User: What surface of the target does this minibinder cover? The target is a DUF3263 domain-containing protein from Nocardiaceae.

Target sequence: MDRETDIIDFARRWRHWGGGSESDIFVEFGLTSREYFERLEALVNRGALANQPVEIRQEIRDICRARLASAHRRTTMIDGACARDHAG

Starting binder: MSEEIRRRVKELKSLMFKALDYIELASELLDAGIGRDLAGMTIASARGTLEDIERELPEIADKVDREEYDHLVMFARHLIERYNEVVERYS

Folding the sequences together gives this model.
């Protein structure tokens, strides 16, 4: 699919910049960083980038893990900040 | 020694992702108009992490290949730019 190819191409282009900023991801795909990296990780797990050096595949996996962990932490912290503001 | 340099590069990349996490958290809080105290604390944490990155990066310049070093510099510059944008929005 063209969408899946675009997700992979974006990942290869941005791998030296932490996988791309949230704003760049939203402009390109209309996705949050969580949605994008979940789709990217799923594509890689299904064999995307199998024709690339293992180093590139592993680097992109490592980026996905780092960005998904960050997205989860941010959700938790945003929810907490929202609750405190409403209480006050 | 080669193992030590690999560990240092891995740690440096970890700091870069940590800085990115702080920067994006601050940006998201500012977008939502909530948690201004947390946003300020997060900006301070990003600055401290960037200072650590800036201190470590030149220490490995002659210990990794030039292309890898250039990519690390590219990432660090990207982070500094994103940090400066968030600071501007916060002030």
């Amino acid at each position: 699919m063209d969408r899946e190819t675009d997700i992979i191409d974006f990942a290869r282009r941005w791998r030296h910049w932490g996988g791309g900023s949230e704003s760049d991801i939203f402009v390109e795909f209309g996705l949050t960083s969580r949605e994008y990296f979940e789709r990217l990780e799923a594509l890689v797990n299904r064999g995307a980038l199998a024709n690339q050096p293992v180093e590139i595949r592993q680097e992109i996996r490592d980026i996905c893990r780092a960005r998904l962990a960050s997205a989860h932490r941010r959700t938790t912290m945003i929810d907490g900040a929202c609750a405190r503001d409403h209480a006050g | 020694m080669s193992e030590e340099i690999r560990r240092r590069v891995k740690e440096l990349k970890s700091l870069m992702f940590k800085a990115l996490d702080y920067i994006e958290l601050a940006s998201e809080l500012l977008d939502a108009g909530i948690g201004r105290d947390l946003a300020g604390m997060t900006i301070a944490s990003a600055r401290g992490t960037l200072e650590d990155i800036e201190r470590e990066l030149p220490e490995i310049a002659d210990k990794v290949d030039r292309e890898e070093y250039d990519h690390l510099v590219m990432f660090a510059r990207h982070l500094i730019e994103r940090y400066n944008e968030v600071v501007e929005r916060y002030s």

Advisor: It covers a loop carrying the target's His16, Trp17 and Gly18, nearby Glu22, and a helical stretch that runs from Ile63 past Arg67, Arg73 and Arg74 to Met77, Ile78 and Asp85. The binder's first helix lies along that stretch, and its third meets the loop. All structures and binding effects here are computed, and none has been tested experimentally.

User: What do Ile34→Leu and Met74→Trp do to the binder?

Advisor: Predicted affinity is much lower. The binder's Ile34, in a loop, rests on the target's Ala81 and Cys82, while its Met74, in the third helix, touches target Trp17. Altered branching or a bulky ring could spoil the fit, but the variant has no reliable placement to show which. The starting design remains the parent sequence.

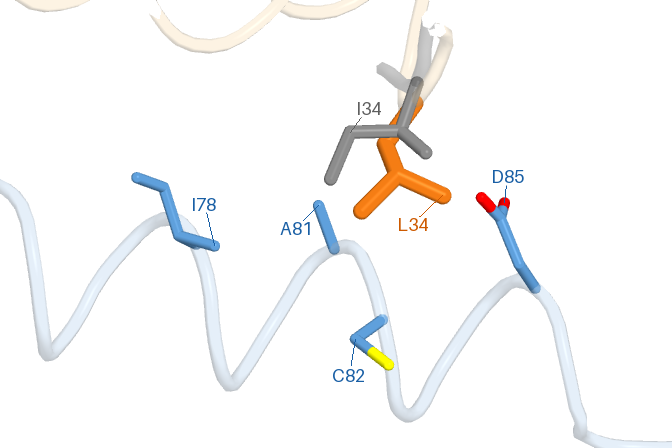
Ile34→Leu near target Ala81 and Cys82, with the old side chain gray, the new one orange and target residues blue. The close-ups each come from a single predicted structure, whose polar contacts are dashed; the text follows the consensus of the predictions, so the two can differ.

User: How about Glu24→Lys with His71→Leu?

Advisor: Computed binding goes down sharply, and both are dropped. The binder's first-helix Glu24 forms salt bridges with target Arg67 and Arg74, which lysine would probably repel. Leucine also cannot make the side-chain hydrogen bond that third-helix His71 offers target His16.

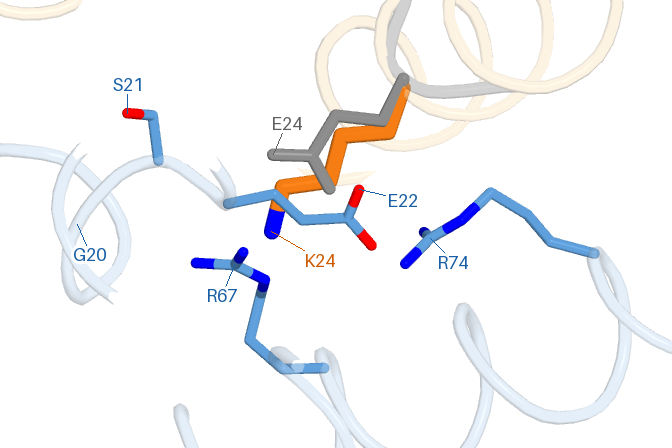
Glu24→Lys beside target Glu22, Arg67 and Arg74.

User: And Glu24→Ser with His71→Asn?

Advisor: This pair is predicted to be advantageous and enters the parent sequence. Serine gives up the salt bridges and a hydrogen bond to target Glu22's backbone, but still touches target Arg74, which binder Glu28 now also packs against. Asparagine keeps the hydrogen bond to target His16. Removing a negative charge near Glu22 may help, though neither swap is tested alone.

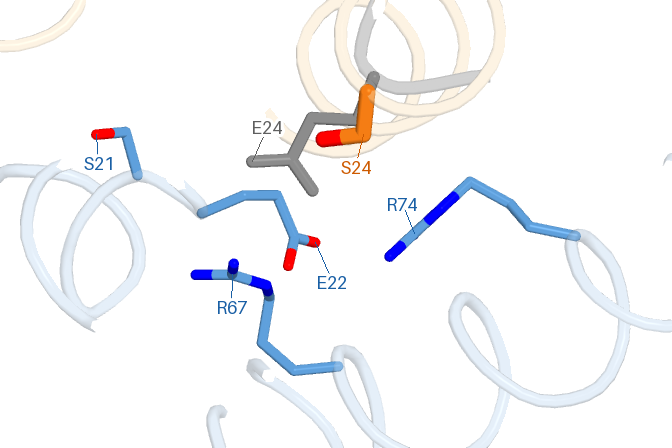
Glu24→Ser among target Glu22, Arg67 and Arg74.

User: What follows from Leu29→Gln and Asn71→Gly?

Advisor: Predicted affinity is far lower, so the parent sequence stands. The binder's first-helix Leu29 makes a hydrophobic contact with target Ile78, which polar glutamine may suit less well. Glycine removes the side chain that meets target His16 and could loosen the third helix.

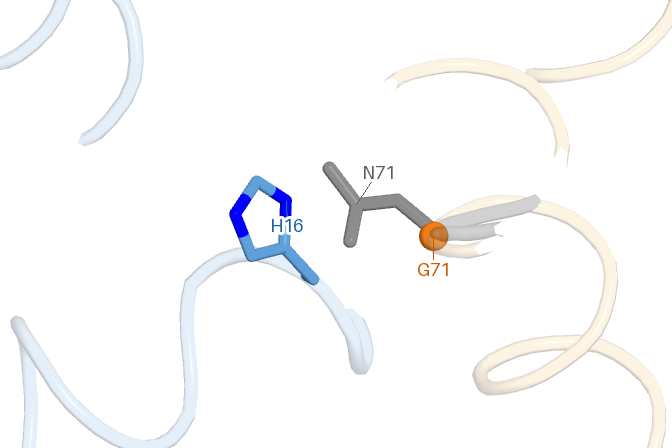
Asn71→Gly next to target His16.

User: What about Ile34→Phe and Phe75→Leu?

Advisor: They are predicted to be severely damaging and are discarded. The binder's third-helix Phe75 lies against target His16, Trp17 and Gly18, and leucine lacks its flat ring. Phenylalanine at 34 might crowd target Ala81 and Cys82. With no dependable model of the complex, both explanations are conjecture.

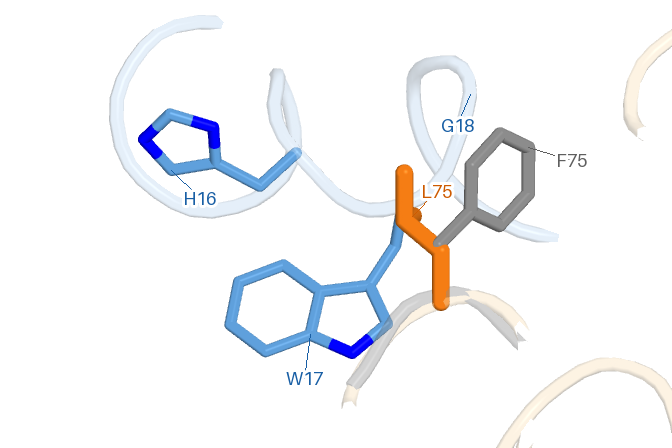
Phe75→Leu against target His16, Trp17 and Gly18.

User: How does the round with Leu29→Met and Arg82→Lys go?

Advisor: Computed binding goes down, and neither is kept. Methionine contacts target Ile78 as leucine does. At binder position 82, in the third helix, arginine grazes target Ser21, and lysine grazes Ser21 and Ser23. These similar contacts don't explain the decline.

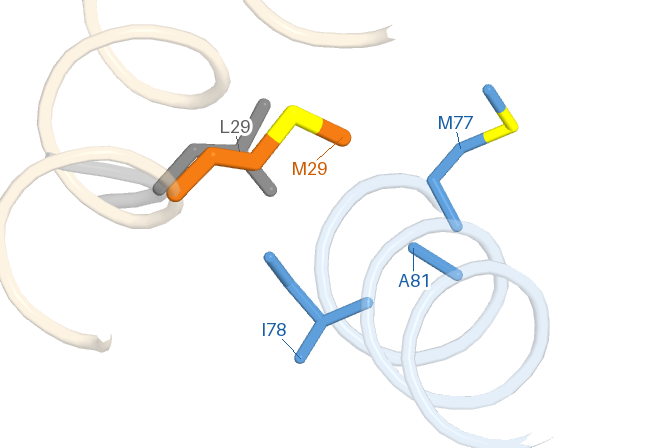
Leu29→Met near target Met77, Ile78 and Ala81.

User: Suppose the swaps are Leu29→Pro and Phe75→Tyr?

Advisor: The predicted damage is large, leaving the parent sequence unchanged. Proline lacks the backbone hydrogen a helix needs, so it could distort the segment facing target Ile78. Tyrosine adds a hydroxyl that may find no partner at the target's loop.

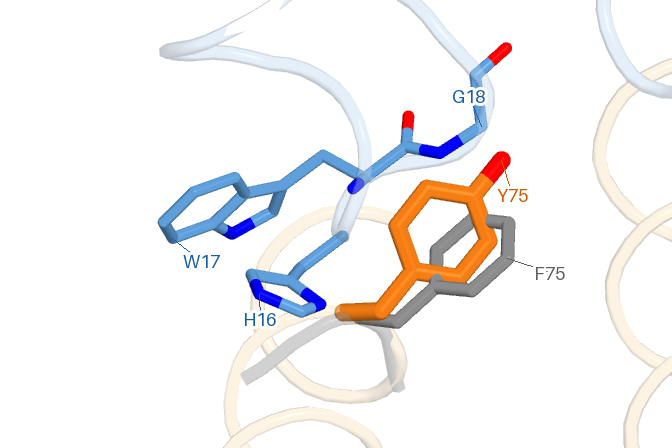
Phe75→Tyr by target His16, Trp17 and Gly18.

User: What happens with Leu20→Val, Asn71→Arg and Met74→Lys?

Advisor: Predicted affinity is much lower, and all are set aside. The binder's first-helix Leu20 leans on target Arg67, and valine is less favorable in helices. The other swaps put long, positive side chains where binder Asn71 and Met74 meet target His16 and Trp17, possibly burying charge.

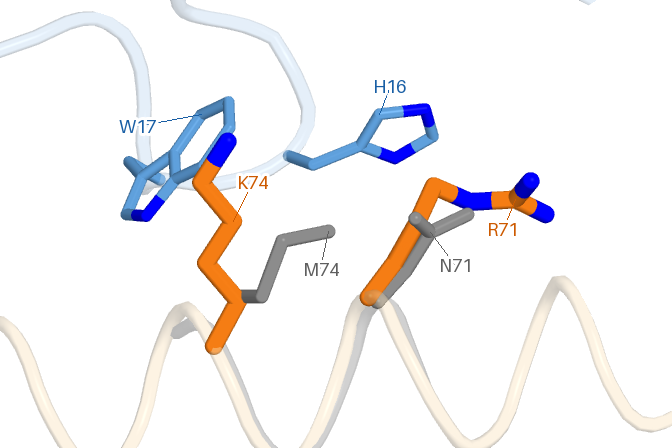
Asn71→Arg and Met74→Lys facing target His16 and Trp17.

User: And His78→Met alone?

Advisor: Computed binding goes up, so Met78 joins the parent sequence. In the binder's third helix, histidine touches target Trp14 and Trp17, whereas methionine touches only Trp17. A flexible, nonpolar chain may fit that ring better. Elsewhere, binder Asp21 gains packing against target Arg74, binder Ser24 meets target Glu22, and binder Arg82 hydrogen-bonds to target Ser21.

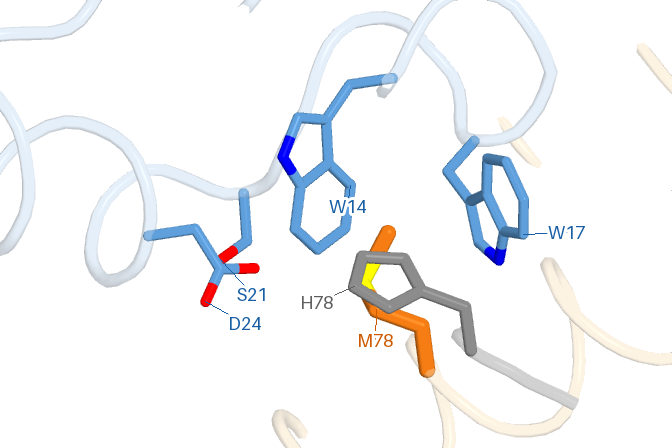
His78→Met near target Trp14 and Trp17.

User: How do Phe17→Tyr and Leu25→Val fare?

Advisor: Together they are predicted to be highly damaging, and neither stays. Both sit in the binder's first helix, Phe17 against target Gly18, Ala66 and Arg67, and Leu25 against target Arg74, Met77 and Ile78. A buried hydroxyl or a gap left by shorter valine could be responsible.

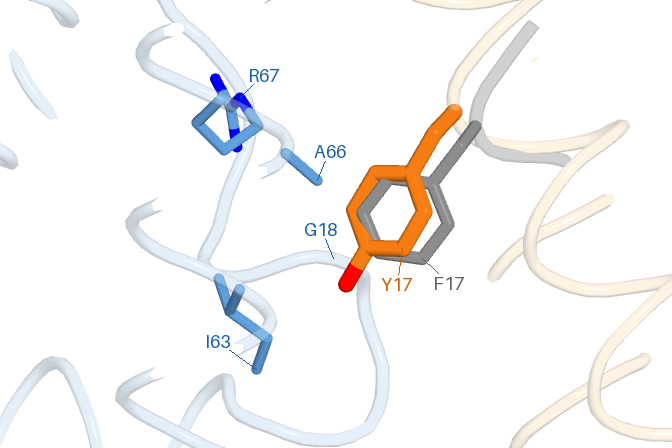
Phe17→Tyr among target Gly18, Ile63, Ala66 and Arg67.

User: What of Glu28→Ser, Leu29→Ser and Phe75→Asp?

Advisor: Computed binding goes down steeply, so the parent sequence holds. The serines would forfeit first-helix Glu28's salt bridge to target Arg74 and reduce the cover over target Ile78. Aspartate puts a charge where a ring meets target Trp17. Any of these could contribute.

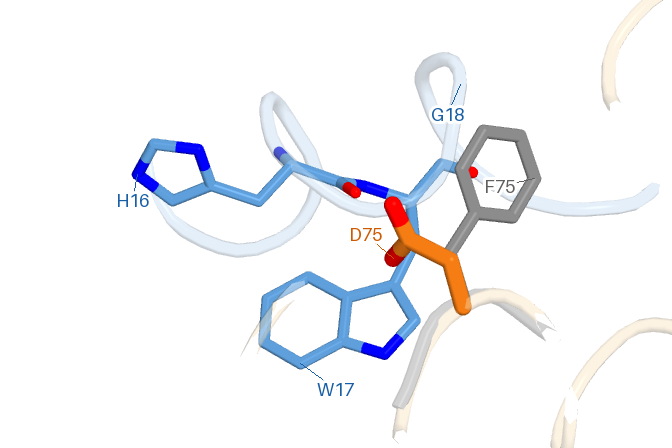
Phe75→Asp beside target His16, Trp17 and Gly18.

User: Then Glu28→Phe with Ile34→Leu?

Advisor: Predicted affinity is again far lower, and the pair is dropped. Phenylalanine cannot form a salt bridge with target Arg74. Leu34, facing target Ala81 and Cys82, also appears in the first round's decline, which casts suspicion on it without isolating it.

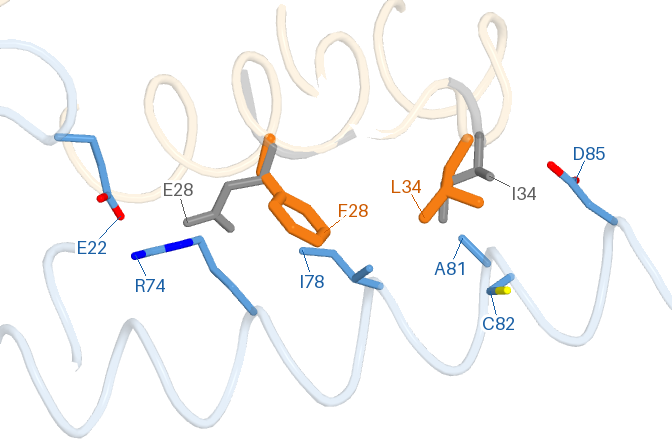
Glu28→Phe and Ile34→Leu along target Arg74, Ile78, Ala81 and Cys82.

User: What do Ser24→Gln and Phe75→Gln bring?

Advisor: Computed binding goes down heavily, and neither is adopted. Glutamine at 24 needs more room than serine beside target Glu22 and Arg74, though size alone need not be a problem. At 75, it trades an aromatic face for a polar amide, plausibly a poorer partner for target Trp17.

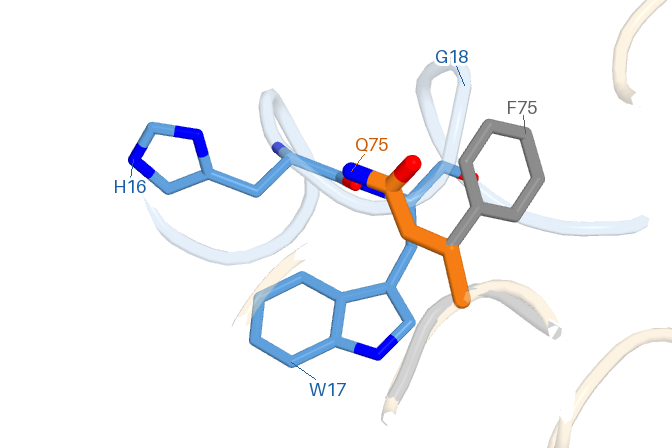
Phe75→Gln at target His16, Trp17 and Gly18.

User: And Leu25→Gln, Leu38→Met and Phe75→Tyr?

Advisor: This set is predicted to be very damaging and is left behind. Glutamine brings polarity to the target's hydrophobic Met77 and Ile78, and tyrosine again adds a hydroxyl near its Trp17. The binder's second-helix Leu38 only brushes target Met77 and Ala81, making it a less obvious cause.

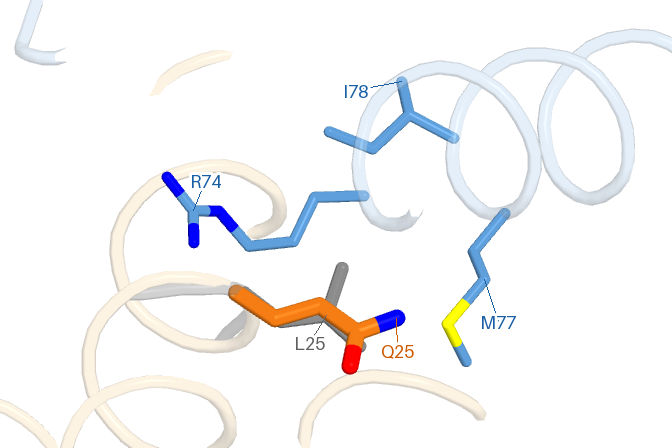
Leu25→Gln against target Arg74, Met77 and Ile78.

User: What is the effect of Ser24→Leu with Asp65→Pro?

Advisor: Predicted affinity is higher, and both pass into the parent sequence. Leucine packs against target Arg74 but lacks serine's contact with target Glu22. Binder position 65, in a loop, has no lasting target contact either way. Leucine may stabilize its helix, and proline may stiffen the loop. The contacts alone don't explain the gain, since binder Asp21 loses its packing and salt bridge with target Arg74, and binder Arg82 its hydrogen bond to target Ser21.

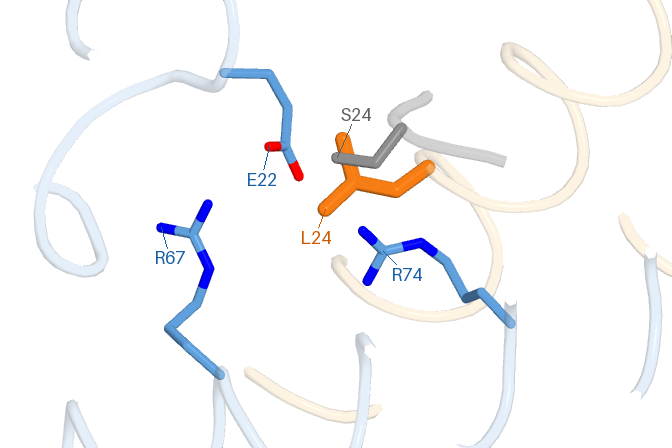
Ser24→Leu near target Glu22, Arg67 and Arg74.

User: How about Lys10→Ala and Phe75→Trp?

Advisor: Computed binding goes down a long way, so neither is retained. The binder's first-helix Lys10 has no persistent target contact. That points toward tryptophan, whose larger ring must fit against target Trp17 and Gly18.

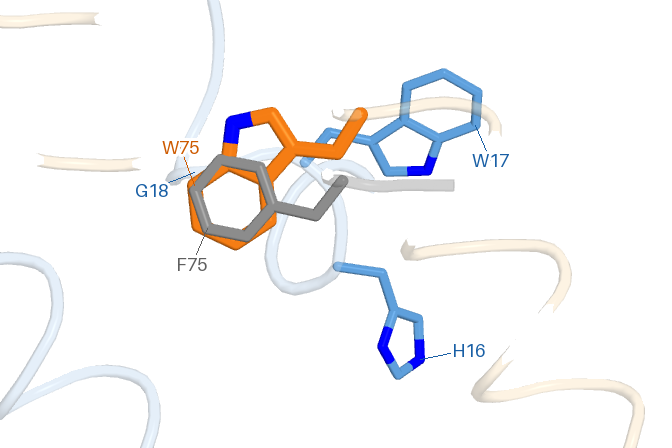
Phe75→Trp beside target His16, Trp17 and Gly18.

User: And Phe75→Trp by itself?

Advisor: It is predicted to be strongly damaging and is not kept. Phenylalanine's contact with target Trp17 and Gly18 gives way to a complex that cannot be modeled with confidence. In this parent sequence, tryptophan alone suffices for the decline, perhaps because its surroundings cannot adjust to it.

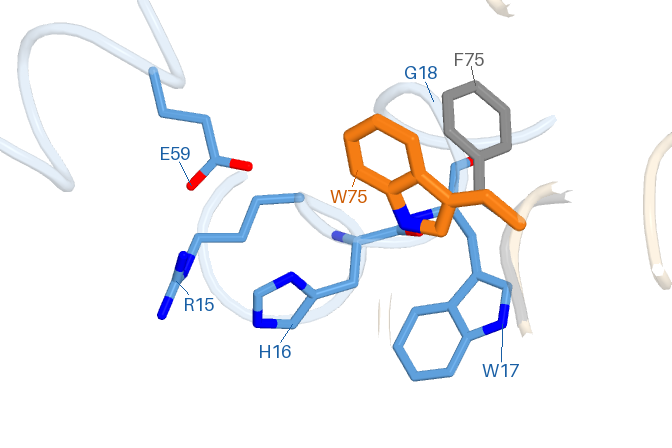
Phe75→Trp with target Arg15, His16, Trp17, Gly18 and Glu59.

User: What about Leu20→Asn, Asp37→Glu and Phe75→Trp together?

Advisor: Predicted affinity is higher, and all three are carried forward. Tryptophan now sits against target Trp17 and Gly18. Asn20 only skims target Arg67, where leucine packs, and second-helix position 37 makes no regular target contact before or after. Binder Asn71 gains packing and a backbone hydrogen bond with target Trp17. Binder Leu24 reaches target Glu22, while binder Glu28 is no longer near that like charge.

Tryptophan's effect therefore depends on one or both companion swaps. Easing the contact at 20 may let the binder settle differently, but that is an inference.

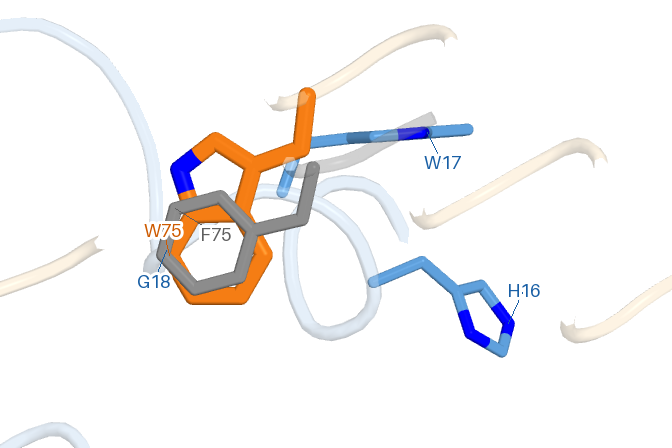
Phe75→Trp facing target His16, Trp17 and Gly18.

User: Which design comes out best overall?

Advisor: This last one, with a confidently modeled interface and far higher predicted affinity than the start. Its net changes are Leu20→Asn, Glu24→Leu, Asp37→Glu, Asp65→Pro, His71→Asn, Phe75→Trp and His78→Met.

Final binder: MSEEIRRRVKELKSLMFKANDYILLASELLDAGIGRELAGMTIASARGTLEDIERELPEIADKVPREEYDNLVMWARMLIERYNEVVERYS

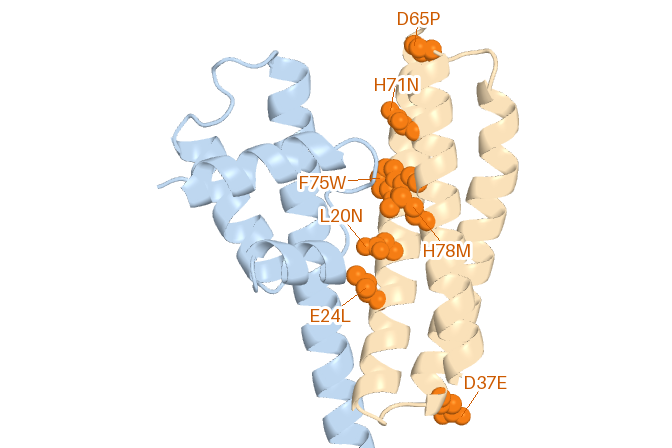
The whole final complex, with the target pale blue, the binder pale orange and side chains that differ from the start as orange spheres.

User: So what does this target want from a binder?

Advisor: Along the target's helical stretch, the predictions favor hydrophobic side chains: binder Phe17 against Ile63, Ala66 and Arg67, binder Leu25 against Met77 and Ile78, and binder Ile34 against Ala81 and Cys82. Charged partners accompany them, with binder Lys13, Asp21 and Glu28 pairing with target Glu59, Arg73 and Arg74, respectively. Binder position 24 does well uncharged, as serine or leucine, despite the arginines nearby.

At the target's loop, they favor binder Asn71 hydrogen-bonding to His16, methionines at binder positions 74 and 78 against Trp17, and an aromatic ring at 75. That ring can be phenylalanine, or tryptophan when accompanied by Asn20 and Glu37.

The predictions argue against tryptophan at 75 without those companions. More tentatively, because the swaps come in groups, they disfavor charged or polar replacements at binder positions 74 and 75, positive charge at 24 or 71, and replacing Phe17, Leu25, Glu28, Leu29 or Ile34.